The target was the ribosomal silencing factor RsfS from Bacteroidota.

Target sequence: MGKGRKESTGVTDSIVRGLLEKKGEKVALIDLRNIENRICDWFVISHAASTRLVDSLVWSVEDVVRRETGVKPCRIEGRENCIWVLLDYGDILVHIFQKPYREFYDLESLWADGRITFIDDNMEKKG

Starting binder sequence: MIREVAIAFARFLERLAERGMSEEKLKKIVEGRIDKLESDEDVRELAQQIAIFLPELADFLEEVIEERRQ

In silico complex, binder last:
């Protein structure tokens, strides 16, 4: 007897996959679940070199998450210029930046009390 | 250049406030961001946009700018 169970890690995995498929750089996961009065459970952060590439990442995340989990973001902000796009998946906030602005906003330092994990899959060279 | 960046940051602070983040935490986030800015012009632009979106932070922002000027 299954009831709809929300799996943050499952949706999070799909988000990361969407980012990696379009070569999102320096994908970071910030686990906030141990933070009292947290505003969400996870931040997922990545960047790309241009606004055009940022738009591609946003599209990929939406597509992969929708196909694999059926979930849609309840809000997307910043897509008009793609310097910082926020995809609101409720318990998960996805932040996709054009690279210089990721360093400017520095969300990782601001939420350093969370547990940060970097996803890096660039071992394709030297093969 | 910085204006669109400041607006995006101010909008994000609004979203944090909507999700229940306290004014104290918002101020810490703002202060941390300002502390890392290199240019006085960038600091003023960021503070101006934040004060527009979150007027309750205006006095705090004036204090932060004043302290920076020595």
């Amino acid at each position: 007897m299954g009831k709809g169970r929300k799996e943050s890690t499952g949706v999070t995995d799909s988000i990361v996959r969407g980012l990696l498929e379009k070569k999102g750089e320096k994908v970071a996961l910030i686990d906030l679940r141990n933070i009292e009065n947290r505003i969400c459970d996870w931040f997922v952060i990545s960047h790309a070199a241009s606004t055009r590439l940022v738009d591609s990442l946003v599209w990929s995340v939406e597509d992969v998450v929708r196909r694999e989990t059926g979930v849609k973001p309840c809000r997307i902000e910043g897509r008009e210029n793609c310097i910082w796009v926020l995809l609101d998946y409720g318990d998960i906030l996805v932040h996709i930046f054009q690279k210089p602005y990721r360093e400017f906003y520095d969300l990782e330092s601001l939420w350093a009390d969370g547990r940060i994990t970097f996803i890096d899959d660039n071992m394709e060279k030297k093969g | 250049m910085i204006r669109e960046v400041a607006i995006a940051f101010a909008r994000f602070l609004e979203r944090l406030a909507e999700r229940g983040m306290s004014e104290e935490k918002l101020k810490k986030i703002v202060e941390g961001r300002i502390d890392k800015l290199e240019s006085d012009e960038d600091v003023r632009e960021l503070a101006q946009q934040i004060a527009i979106f979150l007027p309750e932070l205006a006095d705090f922002l004036e204090e932060v700018i004043e302290e920076r000027r020595q």

All structures and binding effects described here, however believable, were computed rather than measured.

The first step changed binder alanine 8 to threonine, in the first helix, where the alanine had rested against target Trp84. Predicted binding was greatly improved, and this became the working design. Thr8 kept the contact and added hydrogen bonds to the Trp84 backbone and to target Asn81. Its small hydroxyl-bearing side chain probably suited a site where polar groups lay beside an aromatic ring.

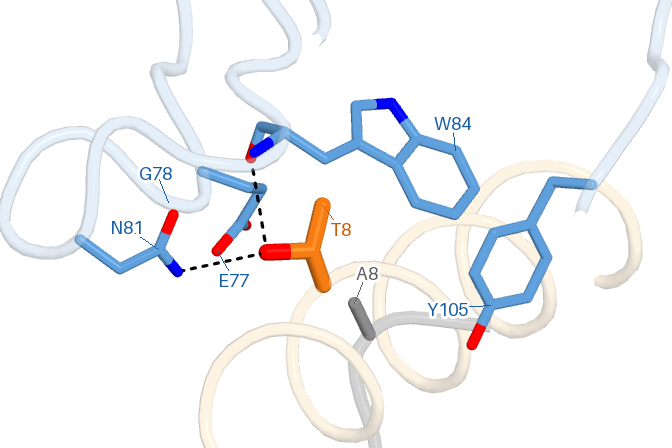
Alanine 8 to threonine near target Asn81 and Trp84, with the old side chain gray, the new one orange and target residues blue. Here and below, any dashes link polar atoms that lie close in one sampled model; the description keeps to bonds found in a majority of the models.

The next step changed binder phenylalanine 12 to leucine and lysine 36 to threonine. Phe12 had nestled among target Phe43, Trp84, Leu86, His95, Leu107 and Trp111, while Lys36, in the second helix, had touched target Phe104 and hydrogen-bonded to its backbone. The modelled interaction became much weaker, and both edits were dropped. Leu12 reached only Trp84 and His95, and Thr36 made no lasting contact. An underfilled hydrophobic pocket was a likely cause, though the two effects were not separated.

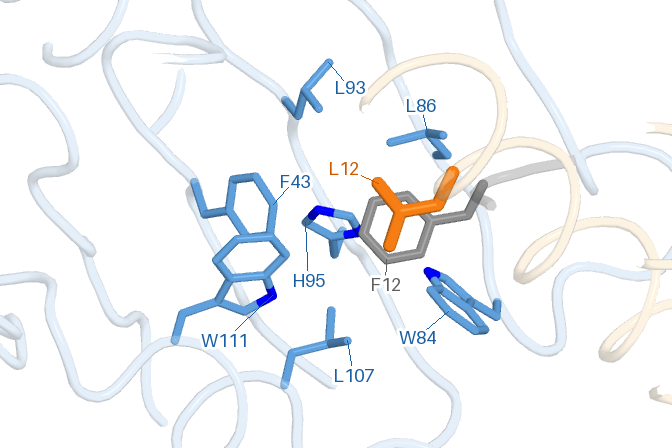
Phenylalanine 12 to leucine among target Phe43, Trp84, His95 and Trp111.

Binder methionine 1 to glycine was then paired with arginine 15 to isoleucine. Met1 had no consistent partner, and Arg15 had formed a salt bridge with target Glu77 while lying close to the like charge of target Arg75. The variant was predicted to bind more tightly and became the working design. Ile15 lay against Arg75 and target Leu86, while Gly1 grazed target Ile83 and Tyr101. Trading charge repulsion for nonpolar contact may have outweighed the lost salt bridge, although the glycine could also have contributed.

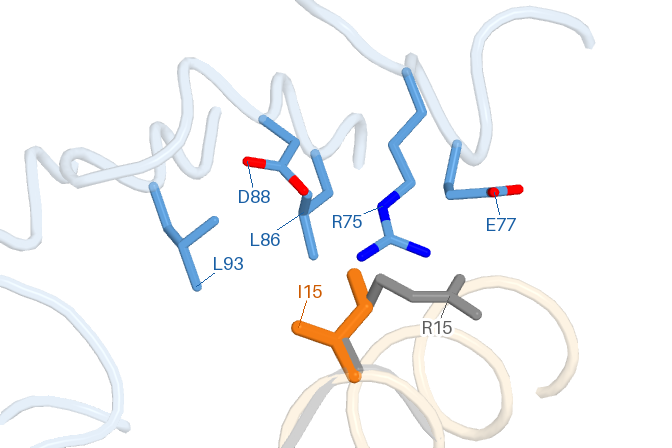
Arginine 15 to isoleucine beside target Arg75, Glu77 and Leu86.

Another step changed binder arginine 11 to lysine and arginine 19 to phenylalanine. Arg11 had paired with target Glu77. Arg19, though near target Arg75, had touched Ile39, hydrogen-bonded to the Ile39 and Gly90 backbones and formed a salt bridge with Asp88. The pair was far inferior by the score and was discarded. The complex could not be modelled reliably, so the new contacts were unknown. Phenylalanine could not have supplied the arginine's polar bonds, which offered one possible explanation.

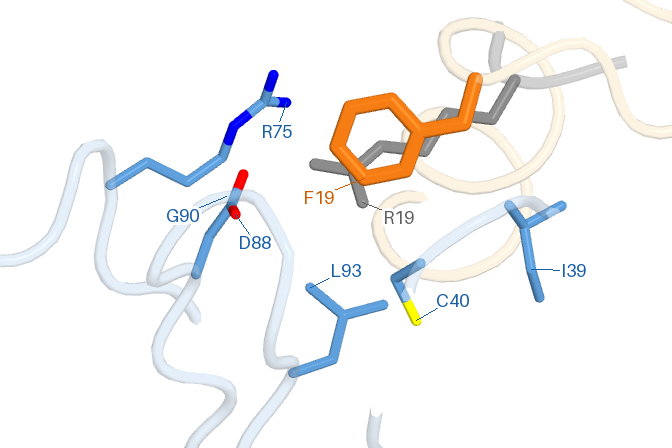
Arginine 19 to phenylalanine near target Ile39, Asp88 and Gly90.

Binder arginine 11 to glutamate came next, with glutamate 18 to leucine. The original residues had formed salt bridges with target Glu77 and Arg75, respectively. Predicted binding was sharply reduced, and neither edit was kept. Glu11 found a salt bridge with Arg75 but sat beside the negative Glu77, while Leu18 held no target contact. The original charges apparently complemented this patch better.

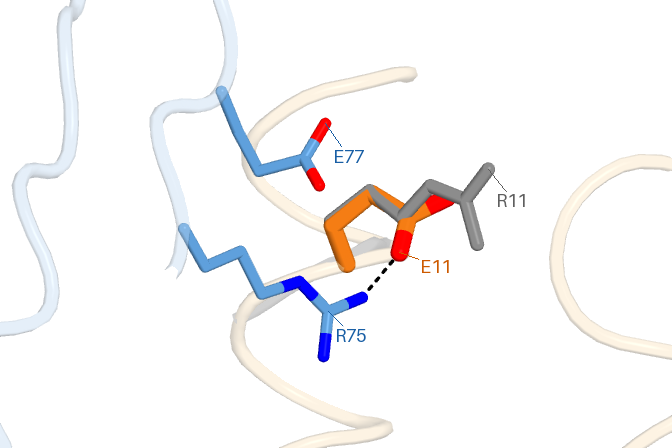
Arginine 11 to glutamate beside target Arg75 and Glu77.

The following step changed binder valine 5 to phenylalanine and threonine 8 to aspartate. Val5 had touched target Ile83, Trp84, Tyr101 and Tyr105, and Thr8 had hydrogen-bonded to the Trp84 backbone. This variant was predicted to bind much worse and was set aside. Phe5 met Phe104 and Tyr105 of the target, while Asp8 touched Trp84 without the hydrogen bond. A bulky ring at position 5 and a poorly satisfied charge at position 8 were both plausible costs.

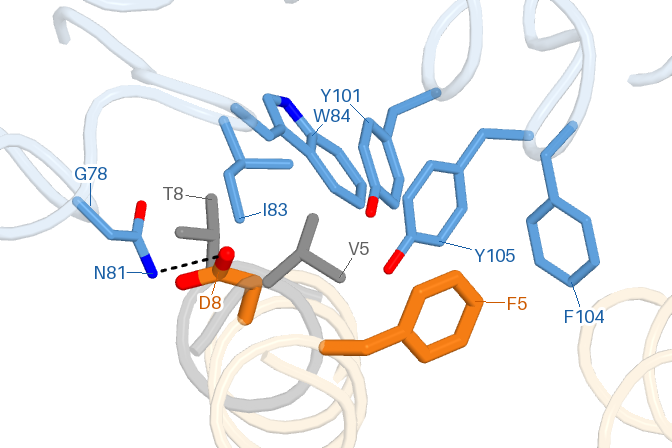
Valine 5 to phenylalanine and threonine 8 to aspartate near target Trp84, Phe104 and Tyr105.

Binder glycine 1 to leucine was tested alone, at the chain end that had brushed target Ile83 and Tyr101. The modelled interaction grew weaker, so the glycine stayed. Leu1 made the same faint contacts, which left the decline unexplained.

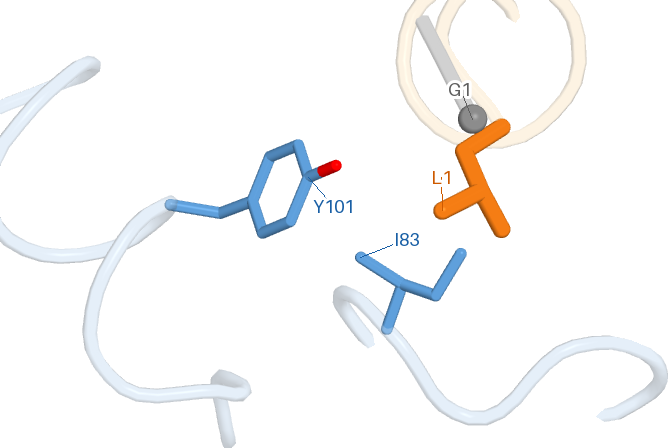
Glycine 1 to leucine near target Ile83 and Tyr101.

Binder leucine 16 to phenylalanine was combined with arginine 33 to threonine. Leu16 had contacted target Ile39 and Trp111. Arg33, in the second helix, had stretched across target Phe104, Tyr105 and Leu110 and hydrogen-bonded to the Tyr105 backbone. The result was predicted to bind far more weakly and was not retained. Phe16 found no additional partners, and Thr33 kept only Phe104. Threonine was probably too short to span this patch, though the larger ring at position 16 may also have hurt.

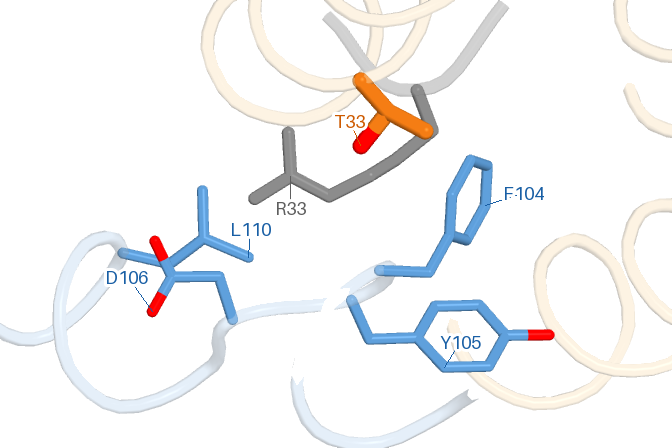
Arginine 33 to threonine beside target Phe104, Tyr105 and Leu110.

A further step changed binder arginine 19 to leucine and arginine 33 to lysine. The first had bonded to target Ile39, Asp88 and Gly90, and the second had covered target Phe104, Tyr105 and Leu110. Predicted binding was greatly reduced, leaving the working design as it was. Lys33 preserved those contacts and hydrogen-bonded to the Phe104 and Tyr105 backbones, whereas Leu19 merely touched Ile39. The missing polar bonds at position 19 therefore seemed the likelier cause.

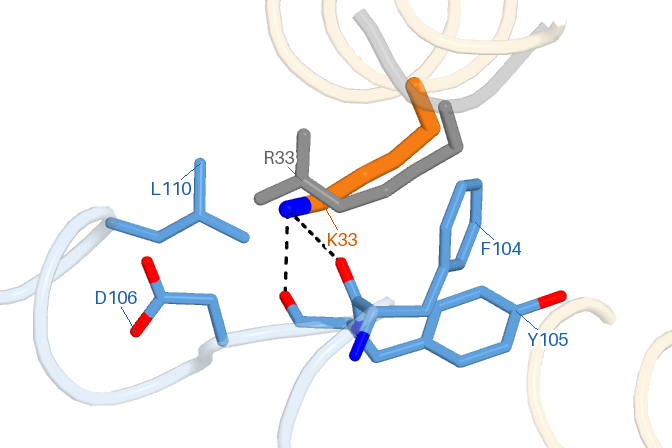
Arginine 33 to lysine beside target Phe104, Tyr105 and Leu110.

Binder phenylalanine 9 to tyrosine then accompanied phenylalanine 12 to lysine. Phe9 had leaned on target Trp84 and Tyr105, and Phe12 had occupied the pocket between target Trp84 and Trp111. The modelled interaction weakened greatly, and the edits were abandoned. The binder shifted on the target. Tyr9 kept both partners, but Lys12 lay against target Glu77, Trp84 and Leu86, bonding to the Trp84 backbone and losing the rest of the pocket. As with leucine, the missing aromatic ring probably mattered.

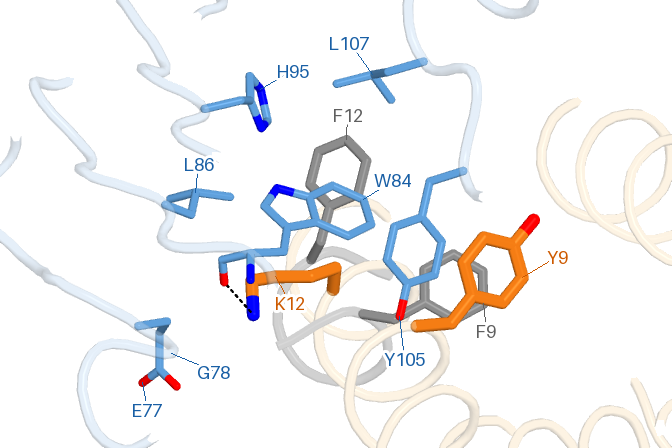
Phenylalanine 12 to lysine and phenylalanine 9 to tyrosine around target Glu77, Trp84 and Tyr105.

The next edits were binder isoleucine 15 to aspartate and methionine 21 to valine. Ile15 had touched target Arg75 and Leu86, while Met21, in a loop, had skimmed target Trp111. The variant was inferior by the score and was dropped. Val21 lightly met target Ile39. Asp15 gained a salt bridge with Arg75 but lost Leu86 and approached the negative target Asp88, and binder Glu18 lost its own bridge to Arg75. With both charges nearby, position 15 seemed better served by a neutral side chain.

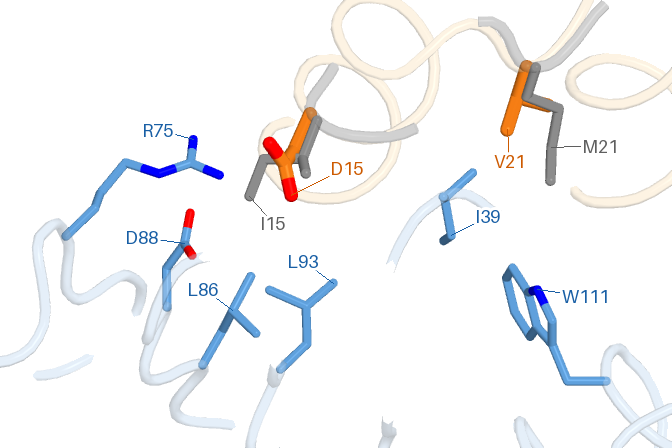
Isoleucine 15 to aspartate and methionine 21 to valine near target Ile39, Arg75 and Asp88.

Binder arginine 19 to asparagine was made on its own, at the residue that had linked target Asp88 with the Ile39 and Gly90 backbones. The design was predicted to bind worse, so the arginine remained. Asn19 touched Ile39 but formed none of those bonds. Polarity alone seemed insufficient without arginine's reach and charge.

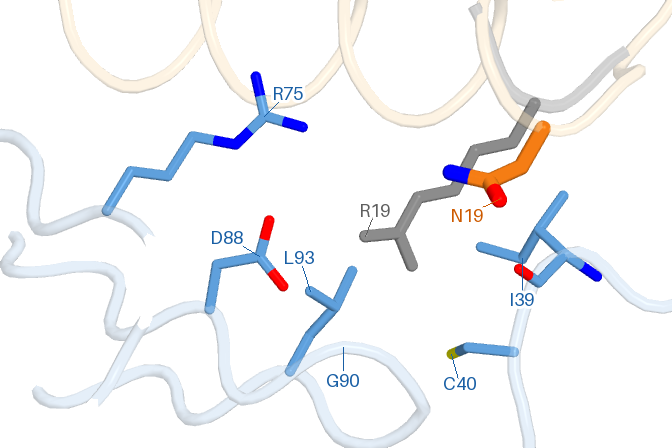
Arginine 19 to asparagine near target Ile39, Asp88 and Gly90.

Binder valine 5 to tyrosine was then tried with arginine 19 to lysine. Val5 had sat among target Ile83, Trp84, Tyr101 and Tyr105, and Arg19 had made its salt bridge and backbone bonds. Predicted binding was reduced, and neither edit was carried forward. Tyr5 exchanged Ile83 for target Phe104. Lys19 kept the bonds to target Asp88 and Gly90 and touched Leu93, but lost the hydrogen bond to Ile39. Either the added bulk or the incomplete mimicry of arginine could have been responsible.

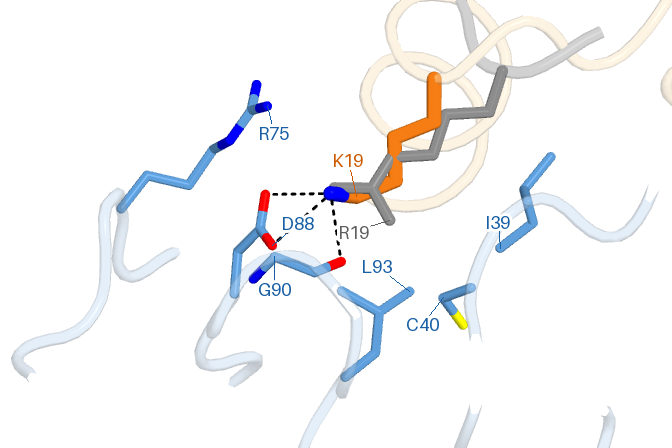
Arginine 19 to lysine near target Ile39, Asp88, Gly90 and Leu93.

Another step changed binder valine 5 to alanine and lysine 25 to arginine. Val5 had touched target Ile83 and the neighbouring aromatic rings, whereas Lys25, in the second helix, had no regular partner. The modelled interaction became stronger, and this variant became the working design. Ala5 retained only target Tyr101, and Arg25 brushed target Leu110 and Trp111. Binder Glu4 also reached target Ile83, and binder Phe12 reached target Leu93. The smaller residue may have let the helix settle better, but neither edit was tested alone.

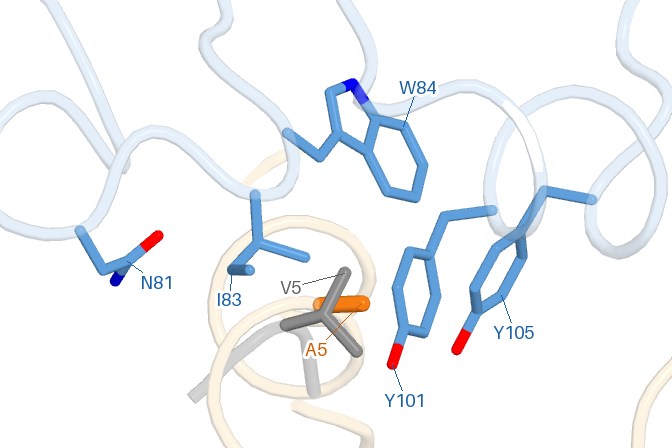
Valine 5 to alanine near target Ile83, Trp84 and Tyr101.

Binder leucine 16 to tyrosine was paired with leucine 46 to phenylalanine. Leu16 had lain against target Ile39 and Trp111, and Leu46, in the third helix, had grazed target Tyr105. The variant was predicted to bind much more weakly and was discarded. Tyr16 added target Phe43, and Phe46 met Tyr105 more fully, so the contacts did not explain the loss. The larger rings may have strained the interface or the binder's fold.

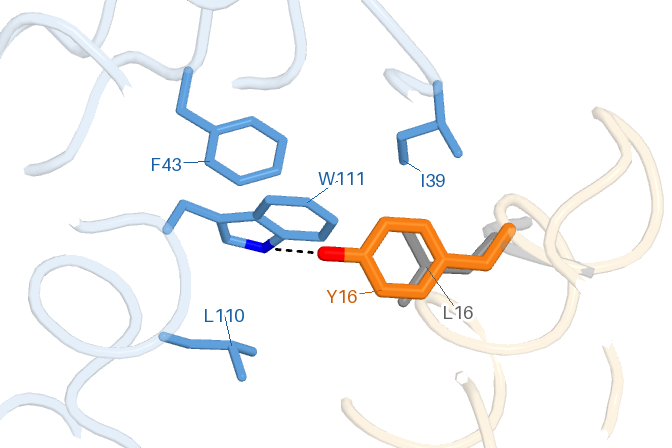
Leucine 16 to tyrosine among target Ile39, Phe43 and Trp111.

Binder methionine 21 to glutamate was combined with lysine 36 to alanine. Met21 had lightly touched target Ile39 and Trp111, and Lys36 had contacted target Phe104 and bonded to its backbone. Predicted binding was essentially unchanged, and the working design stood. Glu21 still skimmed Ile39, and Ala36 still touched Phe104, whose backbone now bonded to binder Arg33. That replacement may have made the lysine dispensable.

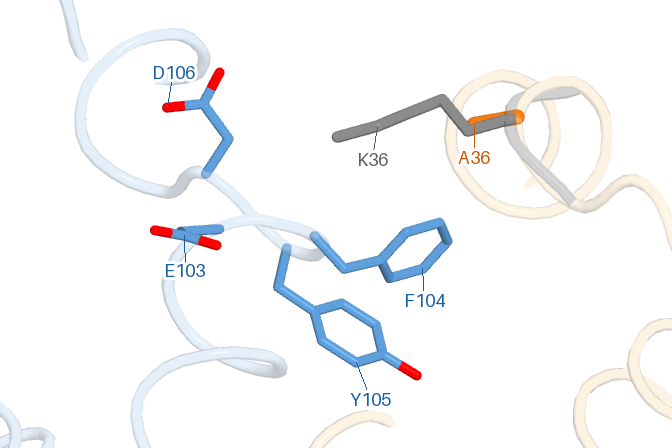
Lysine 36 to alanine beside target Phe104.

The best design came from the step that introduced Ala5 and Arg25, and it also carried the earlier Gly1, Thr8 and Ile15. Its interface was modelled with confidence, and it was predicted to bind far better than the starting design.

Final binder sequence: GIREAAITFARFLEILAERGMSEERLKKIVEGRIDKLESDEDVRELAQQIAIFLPELADFLEEVIEERRQ

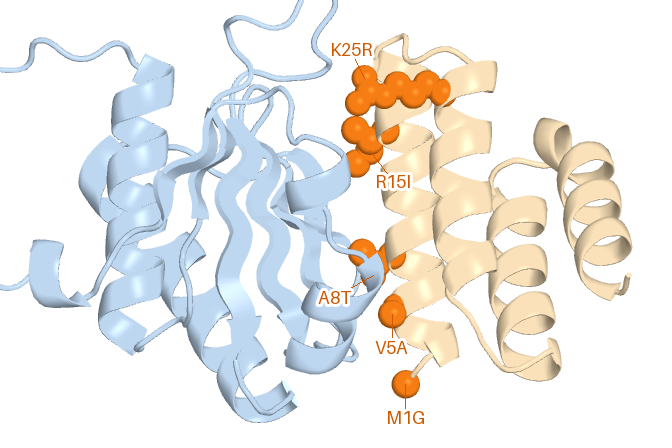
The final complex, with the target pale blue, the binder pale orange and side chains that differed from the start as orange spheres.

The predictions favored an interface carried mainly by the binder's first helix. Single edits supported a small hydrogen-bonding threonine at position 8, beside target Trp84, and a long, positive arginine at position 19, reaching target Asp88 and the Ile39 and Gly90 backbones. They also favored glycine over leucine at position 1.

Paired edits suggested, less directly, an aromatic ring at binder position 12, a small residue at 5 and aliphatic side chains at 15 and 16. They pointed to a positive residue at 11 facing target Glu77, a negative one at 18 facing target Arg75, and a long side chain at 33 across target Phe104, Tyr105 and Leu110. Binder positions 21 and 36 appeared more tolerant. The predictions argued against aromatic bulk at 5 and 16, charge at 8, 12 or 15, and any loss of the polar bonds at 19.